# Tuning a nanobody against a bacterial peptidase

The target is a bacterial peptidase, or possibly one domain of it, and the binder is a nanobody of 124 residues.

Target sequence: MKIGDIVSRKKYHQDIIFEVIDIQENICYLRGIEYRLIADSEIDDLELVQEKRVIEDVHLPQEKCLKGSVLHLDGDPSYLKMCMKKYQEYGIRAYGYYFKEEEFASKITNLLKKHNPHLLVITGHDALKKNGHKRNSQDYLHSLDFVEAIKKAREYQPDKDALVIFAGACQSYYELLVASGANFASSPSRKNIHALDPVIITTQIASTNIKEYVDLEKVIEKTSFKQLGVGGIDTRGVARNLYPR

Starting nanobody: QVQLQESGGGLVQAGGSLRLSCAASGRLDDLGGVGWFRQAPGKEREFVAAVNMVDDSTYYADSVKGRFTISRDNAKNTVFLQMNSLKPEDTAVYYCAGSRNFQISLRPEDYDYWGKGTQVTVSS

A model of the two together, with the target as the first chain:
Amino acid sequence: MKIGDIVSRKKYHQDIIFEVIDIQENICYLRGIEYRLIADSEIDDLELVQEKRVIEDVHLPQEKCLKGSVLHLDGDPSYLKMCMKKYQEYGIRAYGYYFKEEEFASKITNLLKKHNPHLLVITGHDALKKNGHKRNSQDYLHSLDFVEAIKKAREYQPDKDALVIFAGACQSYYELLVASGANFASSPSRKNIHALDPVIITTQIASTNIKEYVDLEKVIEKTSFKQLGVGGIDTRGVARNLYPR
Amino acid sequence: QVQLQESGGGLVQAGGSLRLSCAASGRLDDLGGVGWFRQAPGKEREFVAAVNMVDDSTYYADSVKGRFTISRDNAKNTVFLQMNSLKPEDTAVYYCAGSRNFQISLRPEDYDYWGKGTQVTVSS
């Protein structure tokens, strides 16, 4: 077992594929390949994985329109790369930045001014700490970092139609993120989310015309844990039709 | 915090070649873009070349297209600038730069990490 090995955990029935990022004696530290989860495991509980699971792409209608742009802040550069590739495949203009989650609040206002995006993604890693209480904000690894970034973003643009915000990661404090100003957030039932779940949400909003509300149930249905992993409020699209057609 | 260090500069005759290296203390693969800039005496720092770390696409200033090649070696955590057919106009301090911005940029102000530079001198 070495750093960089692709593994799954036997205790959890090989549910998630990880990369080994550090080894300290008998404990491996793991980062989810597809899910935004950081974990640890004893070496004896790990199994090498030779084949990765494939999640099928979301297929979006192609229209002659000016799609919304995305500013994406991510606490994990590997997930950020995955997301940026998907924005390219979907034809969405996206501006991606890697910062540690605790840095987001200090960076976000300047980036919003620089890019003037229609959509903002605030994501990375999070988790409810072992023996933590889901109503205690201090029991989350990064939910409060996301809250502070949302608050800064809403000081800049309080209008939820002018700036659409997705916030959160695995097991994040959903209710607090929404209360702080997010239109969409993870995780109503404290589920893990896929690295691409924020992209699934934001690309559909970016491609929906400004005259329409997004069909939230259909958009959320396309995410990894559906309404258990992602929730939100009624949200308008941000795309504009290009004329003549 | 990423620290960048250039090497491979020096004196070369016109028409010659040099290969610059940019090594990093942190993972270059965690950056969105890595680029080369240069500054001749009395001039502004100007874009030379960049690689998009997301899709490996490469970008070049018009003045160097066809002569310079940017490449990377993730195993060595290094980005290279192969400079061929050098001209006296290529004389400058060359800087390696890295960005947390995962969209490529040709502007120096969009780069967060800078090396100290390496001198390239092309004699007539």

The site on the target combines a helical surface, including Pro77, Leu80, Lys81, Met84, Lys85 and Gln88, with a strand running from Tyr95 to Phe99. The nanobody's CDR1 and CDR2 loops meet the helical part, while CDR3 lies along the strand. Numbering is sequential along each chain, rather than by an antibody scheme.

Structures and outcomes alike are computed, so every verdict is a prediction from a modeled interface and none is a measurement. Each step makes one change to the reference, the best design so far, and is judged against it.

## 1. Val54 to Asp

Is changing the binder's Val54 to Asp a good idea for binding?

Prediction: Bad idea; modeled binding drops sharply.

In CDR2, Val54 rests against the target's Met84 and Lys85. With Asp, the model finds no reliable pose. A carboxylate might seem suited to a neighboring lysine, but it probably makes a poor substitute for valine's compact, nonpolar surface.

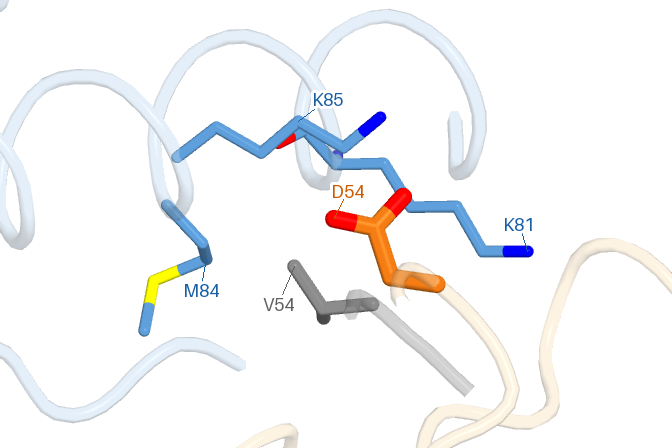
Val54 to Asp, laid onto the reference pose near target Lys81, Met84 and Lys85, with the old side chain gray, the new one orange and target residues blue. Only one of the repeated predictions is pictured each time, with dashes for its possible hydrogen bonds; the text follows the consensus of the predictions, so the two can differ.

## 2. Val54 to Gln

Does Gln in place of Val54 tend to improve or spoil binding?

Prediction: It is expected to spoil it badly.

Gln is uncharged, yet the binder's placement again becomes uncertain. Its longer, polar side chain may fit poorly where valine touches the target's Met84 and Lys85.

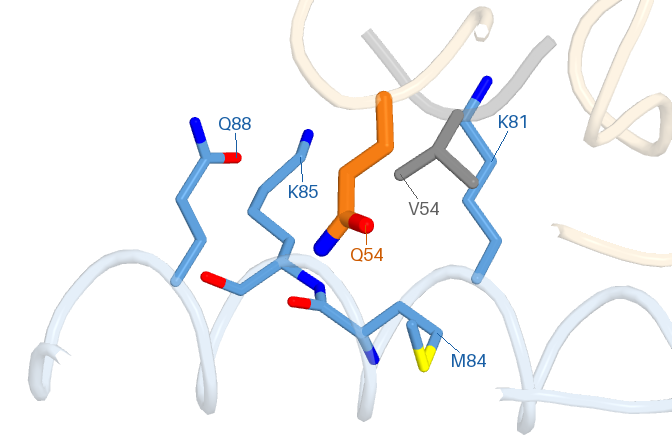
Val54 to Gln, with target Lys81, Met84, Lys85 and Gln88.

## 3. Val54 to Ile

Is the Val54 to Ile version a better binder than the reference?

Prediction: No, it comes out far poorer.

Ile keeps valine's branching and nonpolar character, adding just one carbon, but it too yields no dependable complex. The three replacements together suggest that size and shape matter beside the target's Met84 and Lys85. Val54 stays.

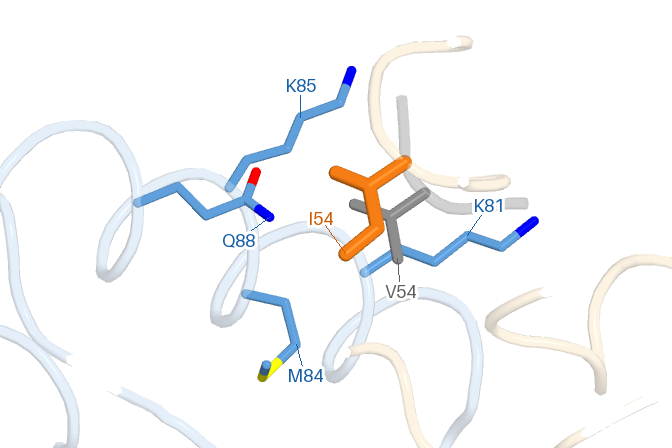
Val54 to Ile, with target Lys81, Met84, Lys85 and Gln88.

## 4. Phe102 to Leu

What about Phe102 to Leu in CDR3: good idea or bad?

Prediction: Bad idea; computed binding falls steeply.

Phe102 bridges both parts of the site. It packs against the target's Leu80, Lys81, Met84 and Gly96, and forms a backbone-to-backbone hydrogen bond with Gly96. Leu leaves the pose unresolved, perhaps because it cannot reproduce the flat ring's fit.

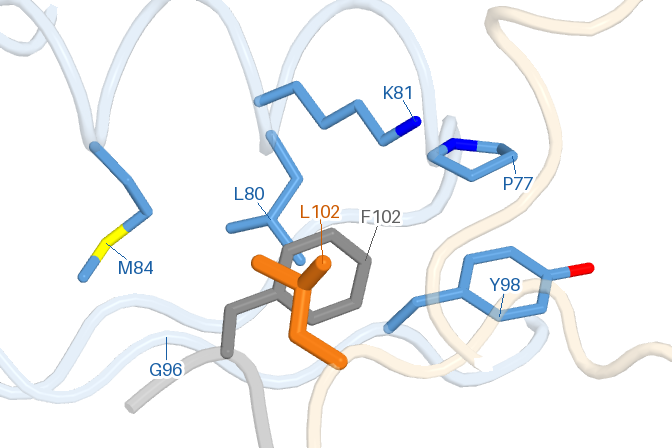
Phe102 to Leu, with target Leu80, Lys81, Met84 and Gly96 among the surrounding residues.

## 5. Arg100 to Ser

Does swapping the binder's Arg100 for Ser help or hurt?

Prediction: It hurts modeled binding a great deal.

This CDR3 arginine pairs its backbone with the target's Tyr98, touches Phe99 and forms a salt bridge with Glu103. With Ser, no convincing pose emerges, so we cannot tell which interaction matters. So small a side chain may give the loop too little support.

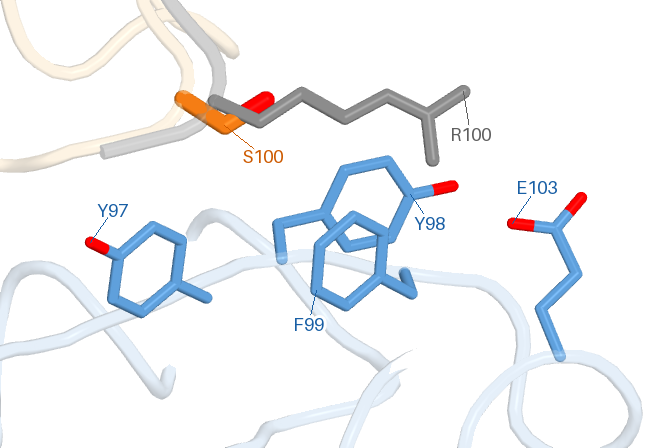
Arg100 to Ser, with target Tyr97, Tyr98, Phe99 and Glu103.

## 6. Asn101 to Tyr

Does changing Asn101 to Tyr give a better binder than the reference?

Prediction: Yes, a far better one in the model.

Asn101 in CDR3 touches only the target's Tyr97, whereas Tyr reaches both Tyr95 and Tyr97. A broad aromatic ring plausibly suits this pair of tyrosines on the strand. The gain comes even though the binder's Phe102 loses contact with target Met84, and its Gln103 no longer packs against target Tyr95. Tyr101 joins the reference.

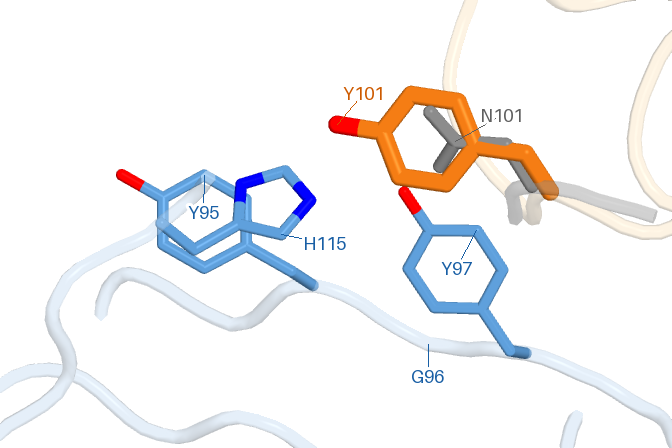
Asn101 to Tyr, with target Tyr95, Gly96, Tyr97 and His115.

## 7. Arg100 to Gly

Is Arg100 to Gly a good move or a bad one?

Prediction: A bad one; expected binding drops heavily.

The binder's Arg100 now packs against the target's Tyr98 as well as Phe99, keeping its backbone bond and salt bridge. The Gly variant cannot be placed with confidence. Removing the side chain eliminates its packing and may also loosen the backbone that pairs with the strand.

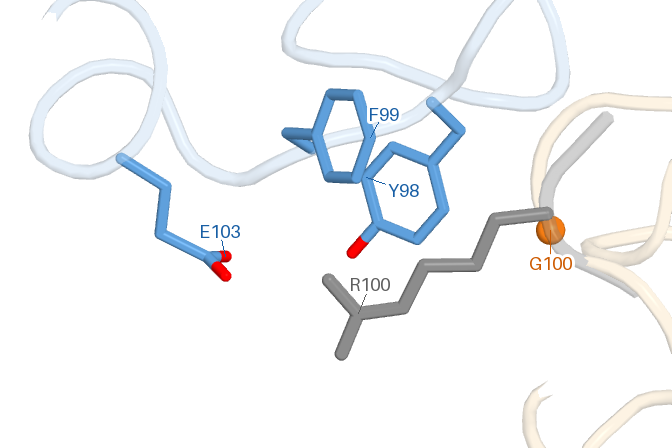
Arg100 to Gly, laid onto the reference pose beside target Tyr98, Phe99 and Glu103.

## 8. Gln103 to Gly

Does replacing the binder's Gln103 with Gly improve binding or spoil it?

Prediction: It is expected to improve it.

Gln103 in CDR3 hydrogen-bonds to the backbone of the target's Ala94. Gly makes no lasting contact, and the binder's Phe102 also stops packing against target Gly96. These losses do not explain the improvement, though glycine might let the loop bend with less strain. Gly103 is carried forward.

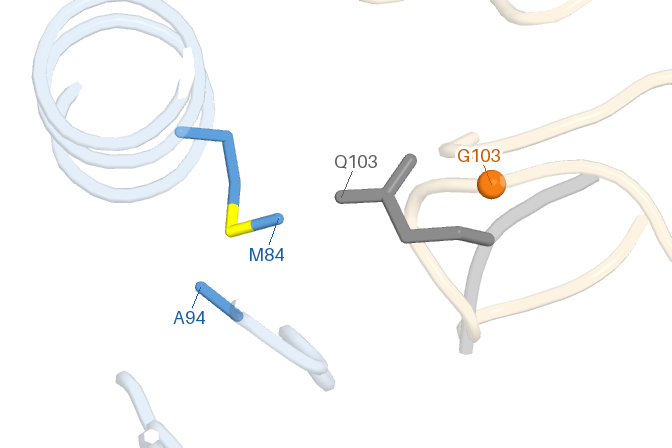
Gln103 to Gly, with target Met84 and Ala94.

## 9. Phe102 to Tyr

Would the Phe102 to Tyr version outperform the reference?

Prediction: No, it is a much poorer binder in the model.

Phe102 now sits against the target's Pro77, Leu80, Lys81 and Tyr98. Tyr trades the Pro77 contact for one with Gly96 and keeps the rest, including the backbone bond. The added hydroxyl may be awkward to accommodate in a spot that fits the plain ring.

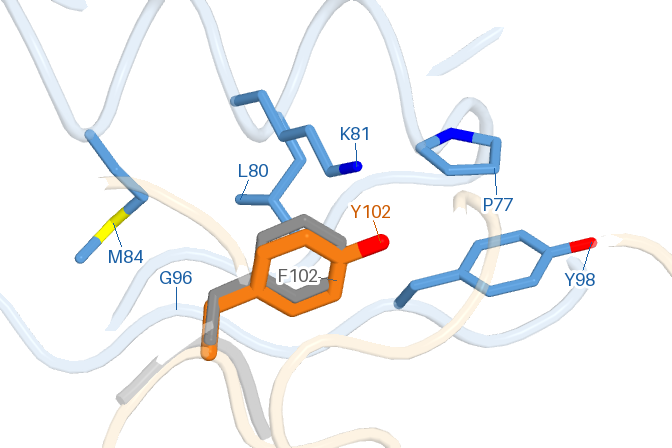
Phe102 to Tyr, with target Pro77, Leu80, Lys81, Gly96 and Tyr98.

## 10. Arg100 to Asn

And Arg100 to Asn: good idea or bad idea?

Prediction: Good idea; predicted affinity rises.

Asn keeps the backbone bond and packing with the target's Tyr98, while giving up Phe99 and the salt bridge to Glu103. The binder's Phe102 also loses touch with target Tyr98. The salt bridge therefore looks dispensable here. Asn may support the strand pairing better than Ser or Gly, although those were tested in earlier references and the contacts do not show why it beats Arg. Asn100 enters the reference.

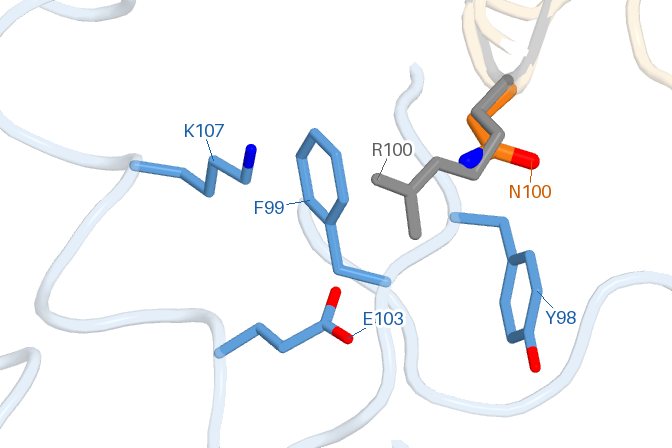
Arg100 to Asn, with target Tyr98, Phe99, Glu103 and Lys107.

## 11. Phe102 to Ile

Does Ile at the binder's position 102 tend to strengthen or weaken binding?

Prediction: It weakens computed binding severely.

Phe102 lies against the target's Pro77, Leu80 and Lys81, with its backbone bonded to Gly96. Ile, like Leu, gives no trustworthy pose. Being hydrophobic is apparently not enough here.

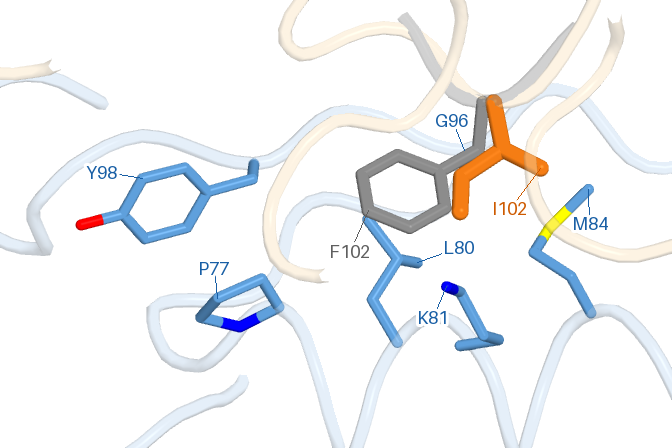
Phe102 to Ile, laid onto the reference pose near target Pro77, Leu80, Lys81 and Gly96.

## 12. Phe102 to Trp

Is the Phe102 to Trp variant the better binder?

Prediction: No, it is expected to be far poorer.

Trp retains the contacts with the target's Pro77, Leu80 and Lys81, keeps the backbone bond and adds packing against Gly96. In CDR1, however, the binder's Asp29 loses a backbone hydrogen bond with target Lys81. The larger ring may disturb the fit of its surroundings.

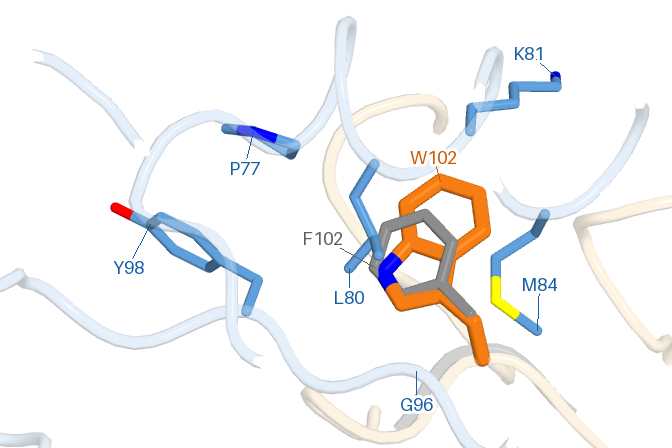
Phe102 to Trp, with target Pro77, Leu80, Lys81 and Gly96.

## 13. Asp55 to Asn

Is Asp55 to Asn in CDR2 a good or bad idea?

Prediction: Neither, really. Modeled binding holds about steady.

In the current reference, Asp55 touches the target's Gln88 and hydrogen-bonds to it. Asn does both too, suggesting that this neutral partner needs no negative charge opposite it. The reference keeps Asp55.

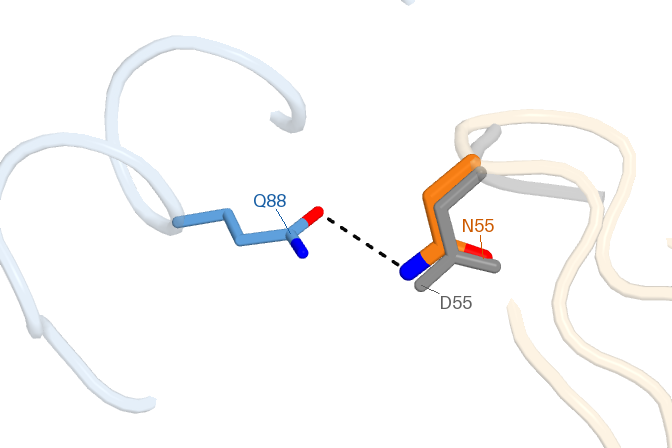
Asp55 to Asn, with target Gln88.

## 14. Tyr101 to Glu

Does turning Tyr101 into Glu improve or spoil binding?

Prediction: It spoils predicted binding badly.

The binder's Tyr101 lies against the target's Tyr95 and Tyr97. With Glu, the model cannot settle on a pose. A flexible, charged side chain is probably a poor partner for those aromatic rings.

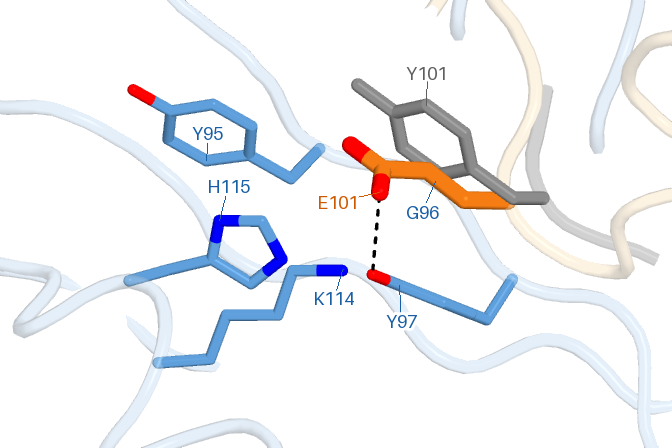
Tyr101 to Glu, with target Tyr95, Tyr97, Lys114 and His115.

## 15. Tyr101 to Ser

Does the Tyr101 to Ser version beat the reference?

Prediction: No, its expected binding is far weaker.

Ser keeps a hydroxyl but lacks the ring that spans the target's Tyr95 and Tyr97, and the binding arrangement becomes uncertain. Alongside Asn and Glu, this points to the broad aromatic surface as tyrosine's likely contribution.

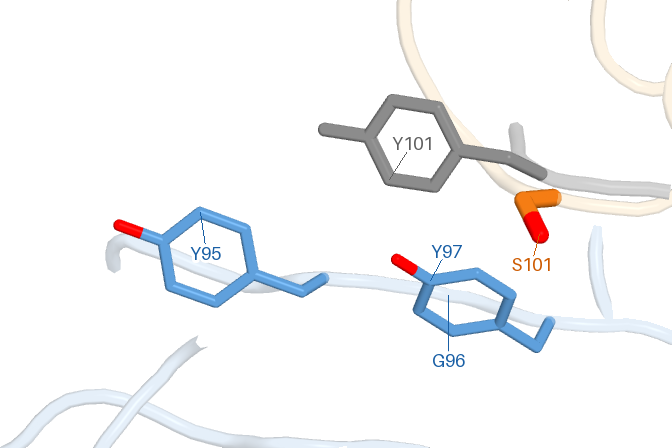
Tyr101 to Ser, laid onto the reference pose beside target Tyr95, Gly96 and Tyr97.

## 16. Asp30 to His

How about Asp30 to His in CDR1: good idea or bad?

Prediction: Neither; computed binding stays about the same.

His preserves Asp30's contact with the target's Pro77 and adds a hydrogen bond to Ser78. Meanwhile, the binder's Asp29 loses its salt bridge with target Lys81. The gain and loss may cancel, and Asp30 stays.

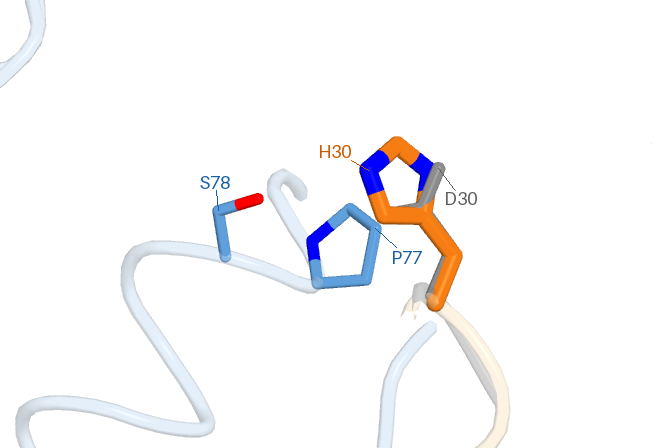
Asp30 to His, with target Pro77 and Ser78.

## 17. Phe102 to Val

Does Val in place of Phe102 help or harm binding?

Prediction: It does great harm in the model.

Val keeps the backbone bond to the target's Gly96 and the Leu80 contact, but exchanges Pro77 and Lys81 for packing against Met84 and Gly96. The binder's Val54 gains a contact with target Lys81. That rearrangement apparently cannot make up for the missing phenyl ring.

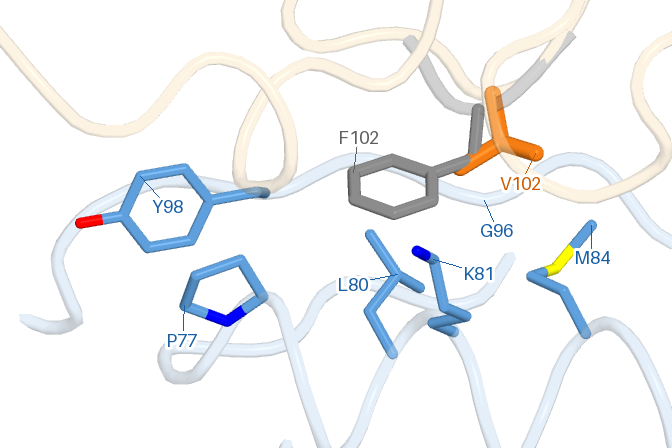
Phe102 to Val, with target Pro77, Leu80, Lys81, Met84 and Gly96.

## What this target wants from a binder

The best design is the reference from step 10, carrying Arg100 to Asn, Asn101 to Tyr and Gln103 to Gly. It has a confidently modeled interface and is predicted to bind far better than the starting nanobody.

Final nanobody: QVQLQESGGGLVQAGGSLRLSCAASGRLDDLGGVGWFRQAPGKEREFVAAVNMVDDSTYYADSVKGRFTISRDNAKNTVFLQMNSLKPEDTAVYYCAGSNYFGISLRPEDYDYWGKGTQVTVSS

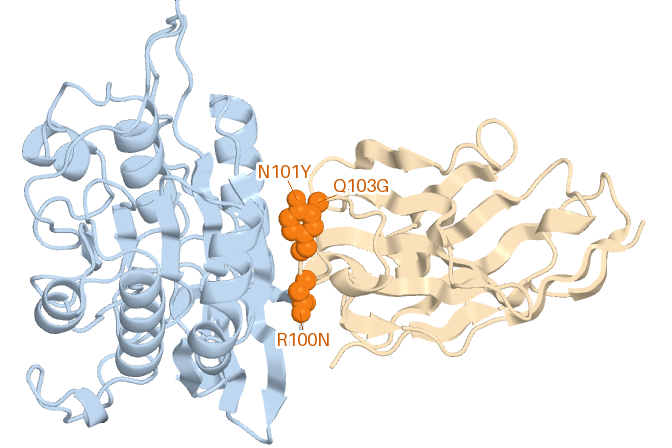
The whole final complex, with the target pale blue, the binder pale orange and side chains that differ from the start as orange spheres.

The predictions favor a CDR3 that pairs with the target's strand, through backbone bonds from the binder's Asn100 to target Tyr98 and from its Phe102 to target Gly96. Between them, Tyr101 supplies an aromatic surface for the target's Tyr95 and Tyr97. Phe102 appears to need its exact shape against the target's Pro77, Leu80 and Lys81, since all five replacements fare far worse. Gly is preferred to Gln at binder position 103, despite making no steady contact.

On the helical side, the predictions favor the compact Val54 against the target's Met84 and Lys85. Binder position 55 accepts Asp or Asn, and position 30 accepts Asp or His. The binder's Asp29 and Asp110 form salt bridges with target Lys81 and Lys114, though neither was changed to test its worth.

The models argue against larger or polar replacements for the binder's Val54, against Ser or Gly at position 100, and against giving up the ring at 101 or altering it at 102. They also caution against chasing contacts alone: two of the three retained changes give up a polar interaction and still improve predicted binding.